User: The target is the copper-exporting ATPase of Granulibacter bethesdensis, possibly a single domain of it.

Target sequence: MTPTTILAIKGMTCEGCVNAVRRILLAVPGVSDASVTLGRAEISGGETARLMEAVRDAGFGAEILATE

Starting antibody Fv, with heavy (HC) and light (LC) chains each numbered sequentially: VH: EVKLVESGGGLVQPGGSLKLSCAASGITFSSSFMSWVRQTPEKRLEWVAYITGRSSYSYYPDTVKGRFTISRDNAKNSLYLQMSSLRSEDTAMYYCARESFGDPDPLTMDVWGAGTTVTVSS VL: DIQMTQSPSSLSASLGGKVTITCKASQDIYNYLAWYQHKPGKGPRLLIQYASTLKPDIPSRFTGSGSGRDYSFSISNLEPEDIAIYYCLQNHRYLTFGGGTQLEIK

A model of the two together, with the target as the first chain:
């Protein structure tokens, strides 16, 4: 079963930013899917610490809302 | 004026290696995503690699994964593509491209170089 | 991964005429589609982003439309300078180009 991580993403205020965050998350090893909307991402797979690091490295804030 | 200039192409034998460079001017390089794209002799465009601005993550299609490495030196405003285990199918014109995002930019390759030719032949 | 099917692969049209090129994605790409013009000796030129948004310096005779999986690109009032290869690009999930369309002016 692939774990799901839900992140709140700070600073993601435009469609280009949504697409940038989606591109970044899909590049993290082990990620199979990423559903991104303004301020929020739902990610299937990947290690949570790596997901947070990736988002923050691109200049956005990230907080874990849920994991399963 | 934003400019990207590729260099380092040439003739290489199968199994060989080559490192391409792309020099950027007129932009804030460190905030941009960068990509390499190639045009084959059949006139197909193929995305080869991208890298985020702070070099945290790069990604490759399966056709080149494990053989090509994208990297950047933000202090020198430079992008690189290290190619190894080259095959005849890698023969192409290689372009570097800048991707920008924001409102309304949807992370699109909006600035391109003129390309550098790589020929892989015996 | 997302496949892009571009049609036709080549076409020929008269000066002052209109042509239409299509791209079909293998899944929804939510308007994350761009159109490029490519001429020999130069890098590709971005014409349209987000399916229909024309870049500032591009003439309005270039248009883009579509949604979901089905997208179209048209050039009206064709000029000799429009001889080029045209490509669509999806950038919703990684990057995939269409196969290209060679435009000739007869």
């Amino acid at each position: 079963m692939t774990p799901t991580t839900i992140l709140a993403i700070k600073g993601m205020t435009c469609e280009g930013c949504v697409n940038a965050v989606r591109r970044i998350l899909l590049a993290v090893p082990g990620v199979s899917d990423a559903s991104v909307t303004l301020g929020r991402a739902e990610i299937s797979g990947g290690e949570t610490a790596r997901l947070m690091e990736a988002v923050r490295d691109a200049g956005f804030g990230a907080e874990i809302l849920a994991t399963e | 004026e934003v400019k990207l200039v590729e260099s380092g192409g040439g003739l290489v034998q199968p199994g060989g290696s080559l490192k391409l460079s792309c020099a950027a001017s007129g932009i804030t390089f460190s905030s941009s995503f960068m990509s390499w794209v190639r045009q084959t002799p059949e006139k197909r465009l193929e995305w080869v690699a991208y890298i985020t601005g702070r070099s945290s993550y790069s990604y490759y299609p399966d056709t080149v994964k494990g053989r090509f490495t994208i990297s950047r030196d933000n202090a020198k405003n430079s992008l690189y593509l290290q190619m190894s285990s080259l095959r005849s199918e890698d023969t192409a014109m290689y372009y570097c491209a800048r991707e920008s995002f924001g409102d309304p930019d949807p992370l699109t390759m909006d600035v391109w170089g003129a390309g550098t030719t790589v020929t892989v032949s015996s | 991964d997302i496949q892009m099917t571009q049609s036709p692969s080549s076409l020929s049209a008269s000066l002052g005429g209109k042509v239409t090129i299509t791209c079909k994605a293998s899944q929804d790409i939510y308007n994350y589609l761009a159109w490029y013009q490519h001429k020999p000796g130069k890098g590709p030129r971005l014409l349209i982003q987000y399916a229909s948004t024309l870049k500032p310096d591009i003439p309005s005779r270039f248009t883009g439309s579509g949604s979901g999986r089905d997208y179209s690109f048209s050039i009206s009032n064709l000029e000799p300078e429009d001889i080029a290869i045209y490509y669509c690009l999806q950038n919703h999930r990684y990057l995939t180009f269409g196969g290209g369309t060679q435009l000739e002016i007869k």

Model: All structures and binding outcomes here are computed predictions, not measurements.

User: If HC E99G + HC F101Y + LC Y94W were built, would it beat the starting design at binding?

Model: Probably not; it is predicted to fall short, with no reliable pose. Glycine cannot keep HC E99's salt bridge to target R23, a plausible cost. However, HC F101, against target C17 and F60, and LC Y94, against target L26, change too. The starting design remains the current lead.

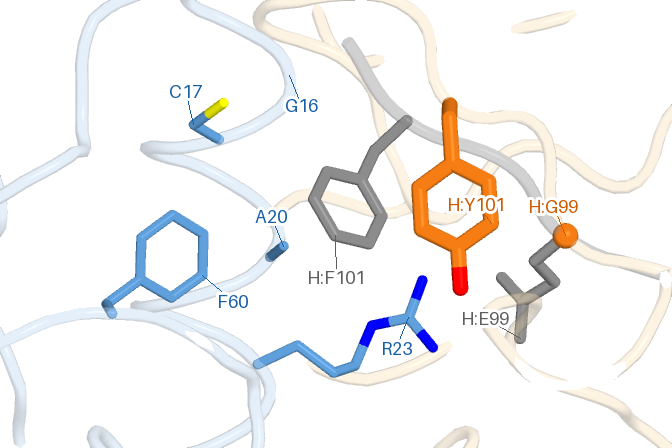
HC F101Y + HC E99G overlaid on the earlier pose near target C17, R23 and F60, with old side chains gray, new ones orange and target residues blue. Each close-up shows one of several predicted models, with close polar atoms joined by dashes; only those that persist from model to model count as bonds in the text.

User: What impact does HC F33Y have on binding strength?

Model: Predicted binding weakens, so the replacement is dropped. HC F33, in the first heavy-chain binding loop, rests against target I24. The variant's pose is uncertain, but an added hydroxyl may suit this hydrophobic helix surface poorly.

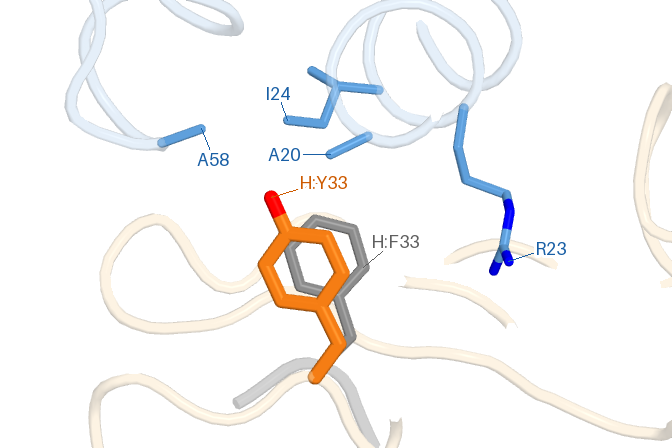
HC F33Y overlaid on the earlier pose near target I24 and A58.

User: Is HC Y57D + HC F101N + LC N91M predicted to be the better binder?

Model: No, it is predicted worse, cannot be placed reliably and is discarded. HC Y57 covers target A27, V28, P29 and A54, while LC N91's backbone hydrogen-bonds to target N19. Swapping both HC aromatics for small polar residues probably sacrifices hydrophobic contact.

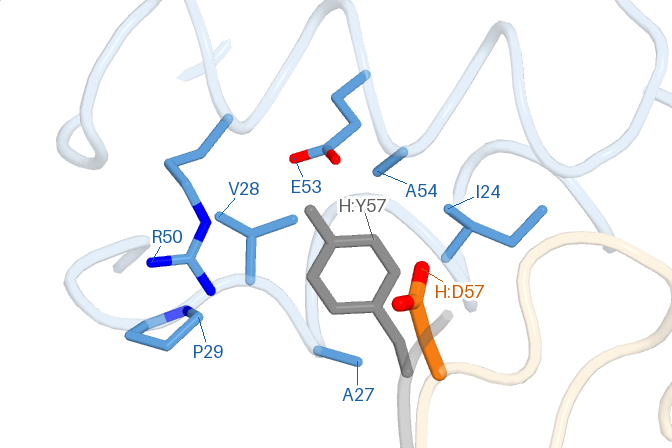
HC Y57D overlaid on the earlier pose near target A27, V28 and A54.

User: Would HC Y50R + HC T52S + HC F101D leave binding unaffected?

Model: No, predicted binding drops, and the current lead stands. HC Y50 lies against target R23 and A27, and HC T52 against target I24. No dependable pose emerges, but arginine beside target R23 may be repelled, and aspartate seems ill suited to HC F101's nonpolar surroundings.

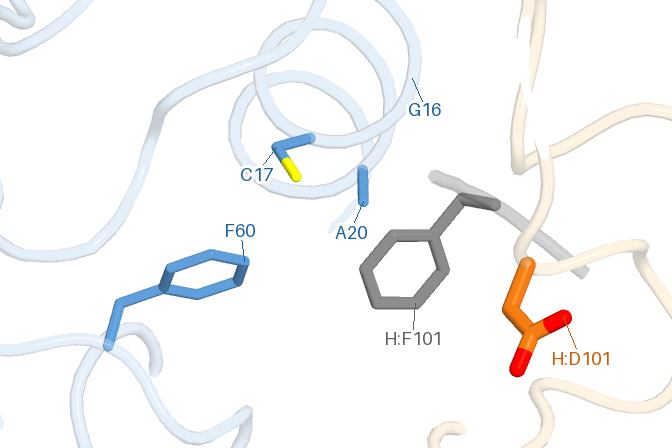
HC F101D overlaid on the earlier pose near target C17, A20 and F60.

User: Would you expect HC Y57L + HC F101M + LC Y94H to destabilise the complex?

Model: No, the model predicts a more stable complex, making this the current lead. HC L57 gives up tyrosine's contact with target P29 and hydrogen bond to the target R50 backbone, but reaches target I24, so an aliphatic group may fit this patch better. HC M101 makes no consistent contact, and LC H94 still touches target L26.

Elsewhere, HC T52 and HC R54 gain hydrogen bonds to target D57 and R56, respectively, while LC Y32 and LC R93 lose theirs. No single replacement can be credited.

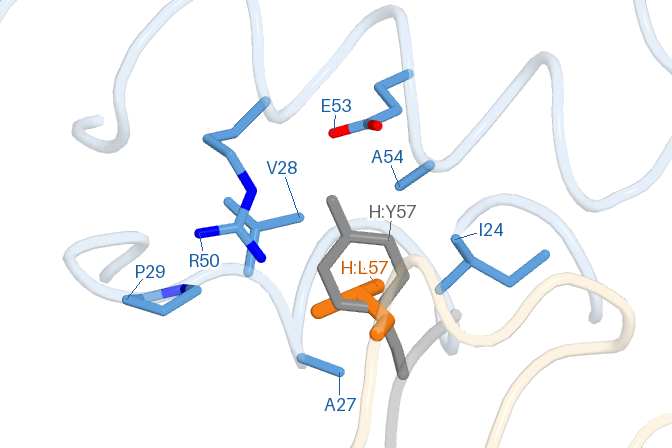
HC Y57L near target I24, A27, V28 and A54.

User: Would HC S56M + HC L57I + LC N91Y outdo the current lead?

Model: Probably not; it is predicted to fall far short and is set aside. Methionine lacks the hydroxyl with which HC S56 bonds to target D57. Without a trustworthy pose, that loss cannot be separated from reshaping HC L57 or enlarging LC N91 beside target N19.

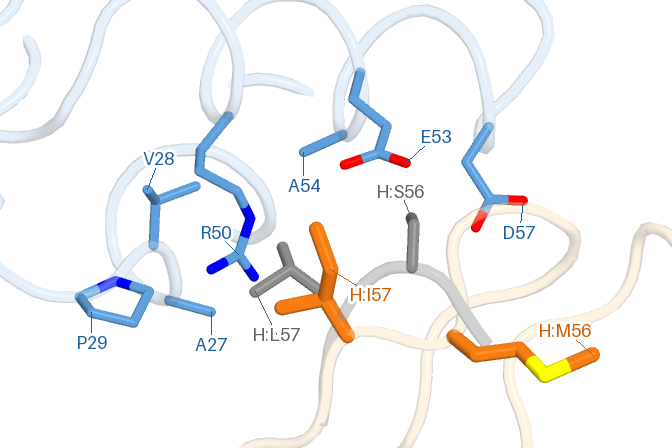
HC L57I + HC S56M overlaid on the earlier pose near target V28, A54 and D57.

User: How does HC S56N + HC E99K + LC Y32N affect binding strength?

Model: Predicted strength falls sharply, so none is kept. The pose is unreliable, but lysine at HC 99 would replace attraction to target R23 with likely repulsion. The serine facing target D57 and the LC ring against target N19 also disappear.

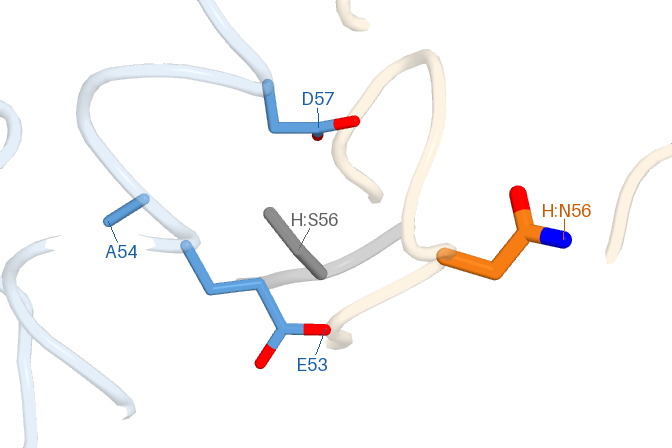
HC S56N near target E53, A54 and D57.

User: Is HC Y50W the better binder in the predictions?

Model: Yes, it is predicted better and becomes the current lead. Tyrosine touches target R23 and hydrogen-bonds to its backbone; tryptophan instead lies against target I24 and A27. The larger ring probably covers this hydrophobic surface well enough to outweigh that bond and another lost between HC S56 and target R50.

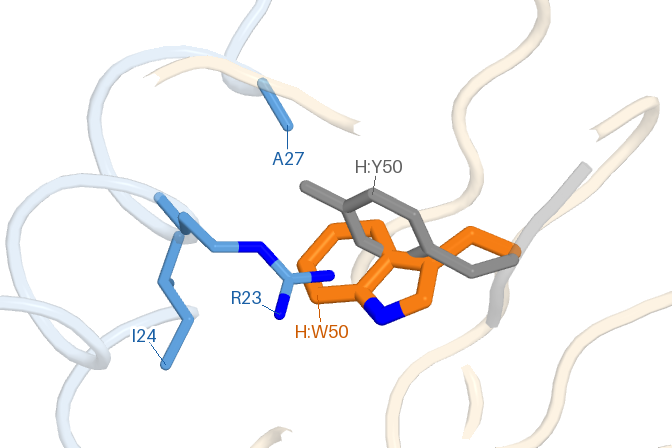
HC Y50W near target R23, I24 and A27.

User: Is it true that HC L57I + LC Y32F + LC N91E would leave binding unchanged?

Model: No, predicted binding rises, and all three enter the current lead. HC I57 keeps target A27, V28 and A54 but leaves I24. LC F32 trades a hydrogen bond to the target E15 backbone for packing against that residue, and still touches target N19. LC E91 retains the backbone bond to target N19.

HC S56 also regains its bond to target R50. The source of the gain is unclear, but isoleucine at HC 57 is evidently tolerated, which points to its companions in round 6.

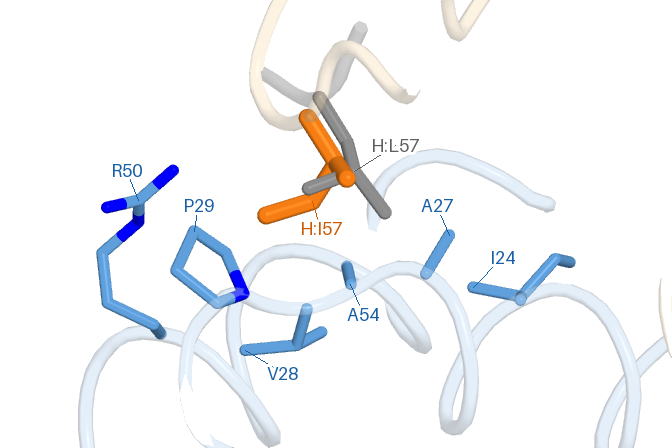
HC L57I near target A27, V28 and A54.

User: Should HC I57F + HC D103P + LC F32Y destabilise the complex?

Model: Yes, the prediction is a far less stable complex, so the current lead stays. HC F57 leaves target A27 and reaches P29, R50 and E53, while HC G53 loses its backbone bond to target D57. The ring may be displacing this loop. HC 103 only grazes the target with either residue, and LC Y32 restores the bond to target E15.

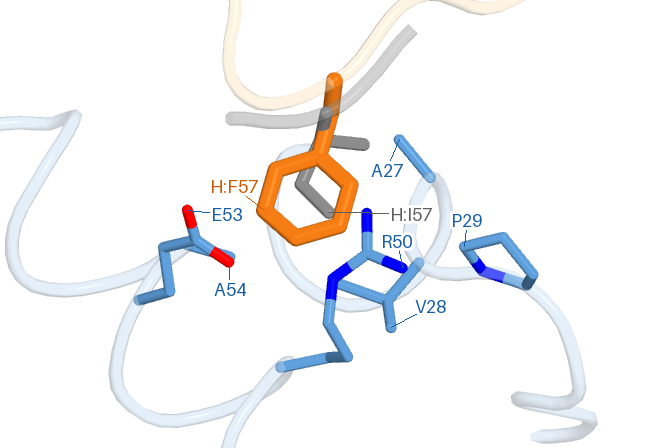
HC I57F near target V28, P29, R50 and E53.

User: If built, would HC S56I + HC D103N + LC F32L beat the current lead?

Model: Probably not; it is predicted far weaker and is dropped. HC I56 keeps its backbone bonds but has no hydroxyl for target D57, and HC T52 and HC G53 also lose contacts there. LC L32 no longer reaches target E15, while HC N103 remains peripheral. The weakened network around target D57 is a plausible cause.

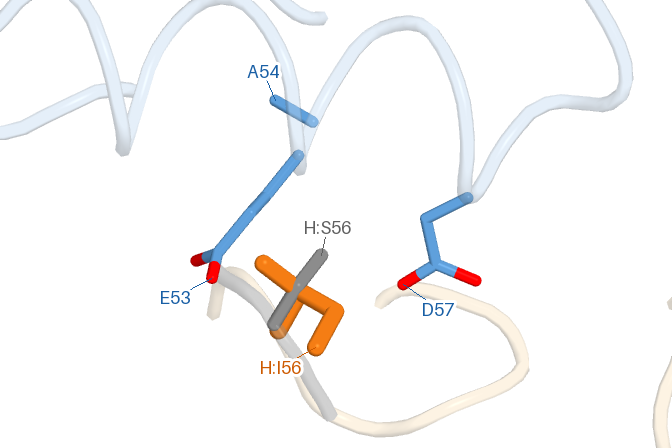
HC S56I near target E53, A54 and D57.

User: What does HC W50Y + HC M101F + LC H92Y do to binding strength?

Model: Predicted strength decreases greatly, and the current lead holds. HC Y50 only skims the surface tryptophan covers, consistent with round 8. HC F101 keeps methionine's contact with target F60 but exchanges C17 for A20 and A58. LC Y92 still touches target R22 but loses histidine's hydrogen bonds to target N19 and R22, possibly adding to the cost.

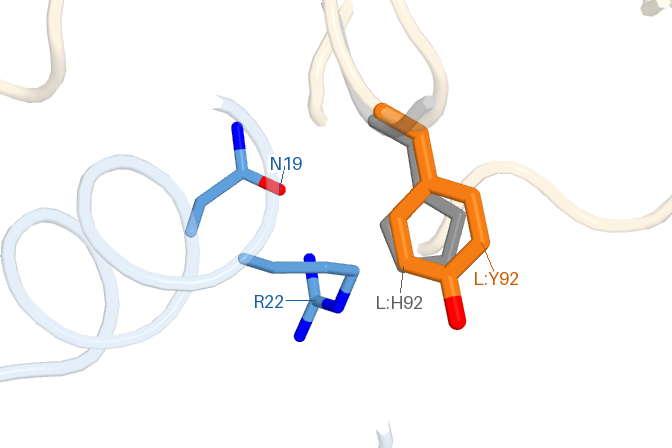
LC H92Y near target N19 and R22.

User: Is HC S56T predicted to bind better?

Model: No, it is predicted comparable, so serine stays. Threonine preserves the backbone bonds to target R50 and D57, the packing against E53 and D57, and the side-chain bond to D57. Keeping a short hydroxyl group probably explains the tolerance.

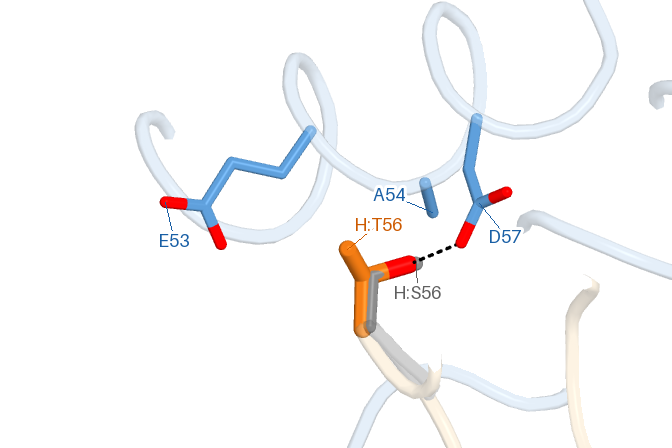
HC S56T near target E53, A54 and D57.

User: Would binding be unaffected by HC S56N + HC L107F + LC L95V?

Model: No, predicted binding drops steeply, and none is adopted. HC N56 touches target D57 but loses serine's hydrogen bonds, suggesting that polarity alone is insufficient. HC F107 keeps target A20 but loses the backbone bond to R23, and the shorter LC V95 scarcely reaches target R23. Either site could contribute.

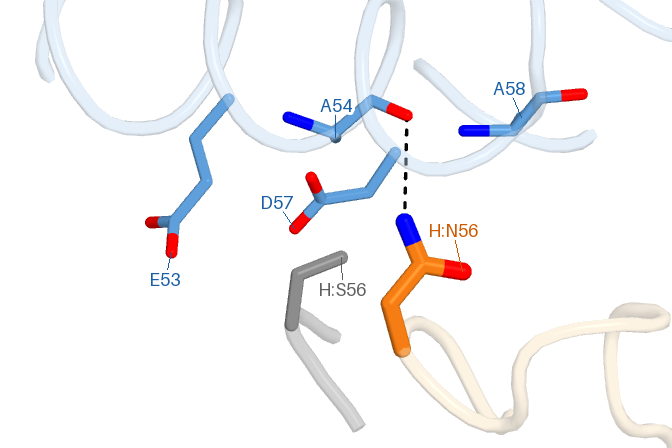
HC S56N near target E53, D57 and A58.

User: Would you expect HC F33R to destabilise the complex?

Model: Yes, it is predicted less stable and is not kept. Arginine still touches target I24 but loses phenylalanine's contact with A58, and HC M101 loses target F60. Together with HC F33Y, this suggests the site prefers a wholly nonpolar side chain.

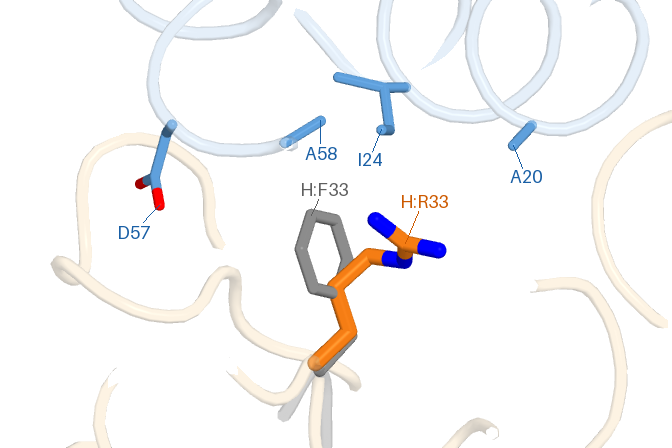
HC F33R near target I24, D57 and A58.

User: Which design is best overall, and what does this target want?

Model: The round 9 design, with a confidently modelled interface and far better predicted binding than the start. It carries HC Y50W + HC Y57I + HC F101M + LC Y32F + LC N91E + LC Y94H.

Final sequence: VH: EVKLVESGGGLVQPGGSLKLSCAASGITFSSSFMSWVRQTPEKRLEWVAWITGRSSISYYPDTVKGRFTISRDNAKNSLYLQMSSLRSEDTAMYYCARESMGDPDPLTMDVWGAGTTVTVSS VL: DIQMTQSPSSLSASLGGKVTITCKASQDIYNFLAWYQHKPGKGPRLLIQYASTLKPDIPSRFTGSGSGRDYSFSISNLEPEDIAIYYCLQEHRHLTFGGGTQLEIK

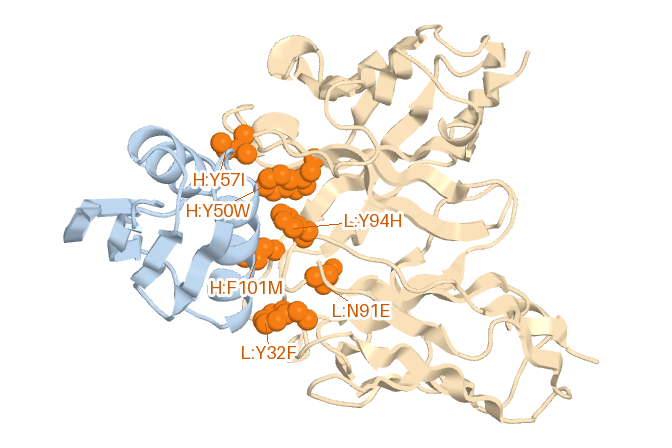
The whole final complex, with the target pale blue, the binder pale orange and side chains that differ from the start as orange spheres.

The predictions favor hydrophobic cover over target I24, A27, V28, A54 and A58: phenylalanine at HC 33, tryptophan at HC 50, and leucine or isoleucine at HC 57. Around that patch, they favor serine or threonine at HC 56 for target D57, glutamate at HC 99 for target R23, and histidine at LC 92 for target N19 and R22. The best model also places HC M101 against target C17 and F60, and LC F32 against target E15 and N19.

They disfavor polar or charged groups at HC 33, longer or hydroxyl-free side chains at HC 56, and positive charge facing target R23. The preferences at HC 33 and HC 50, and threonine's tolerance at HC 56, rest on single replacements; the others are less certain, being inferred from combined changes.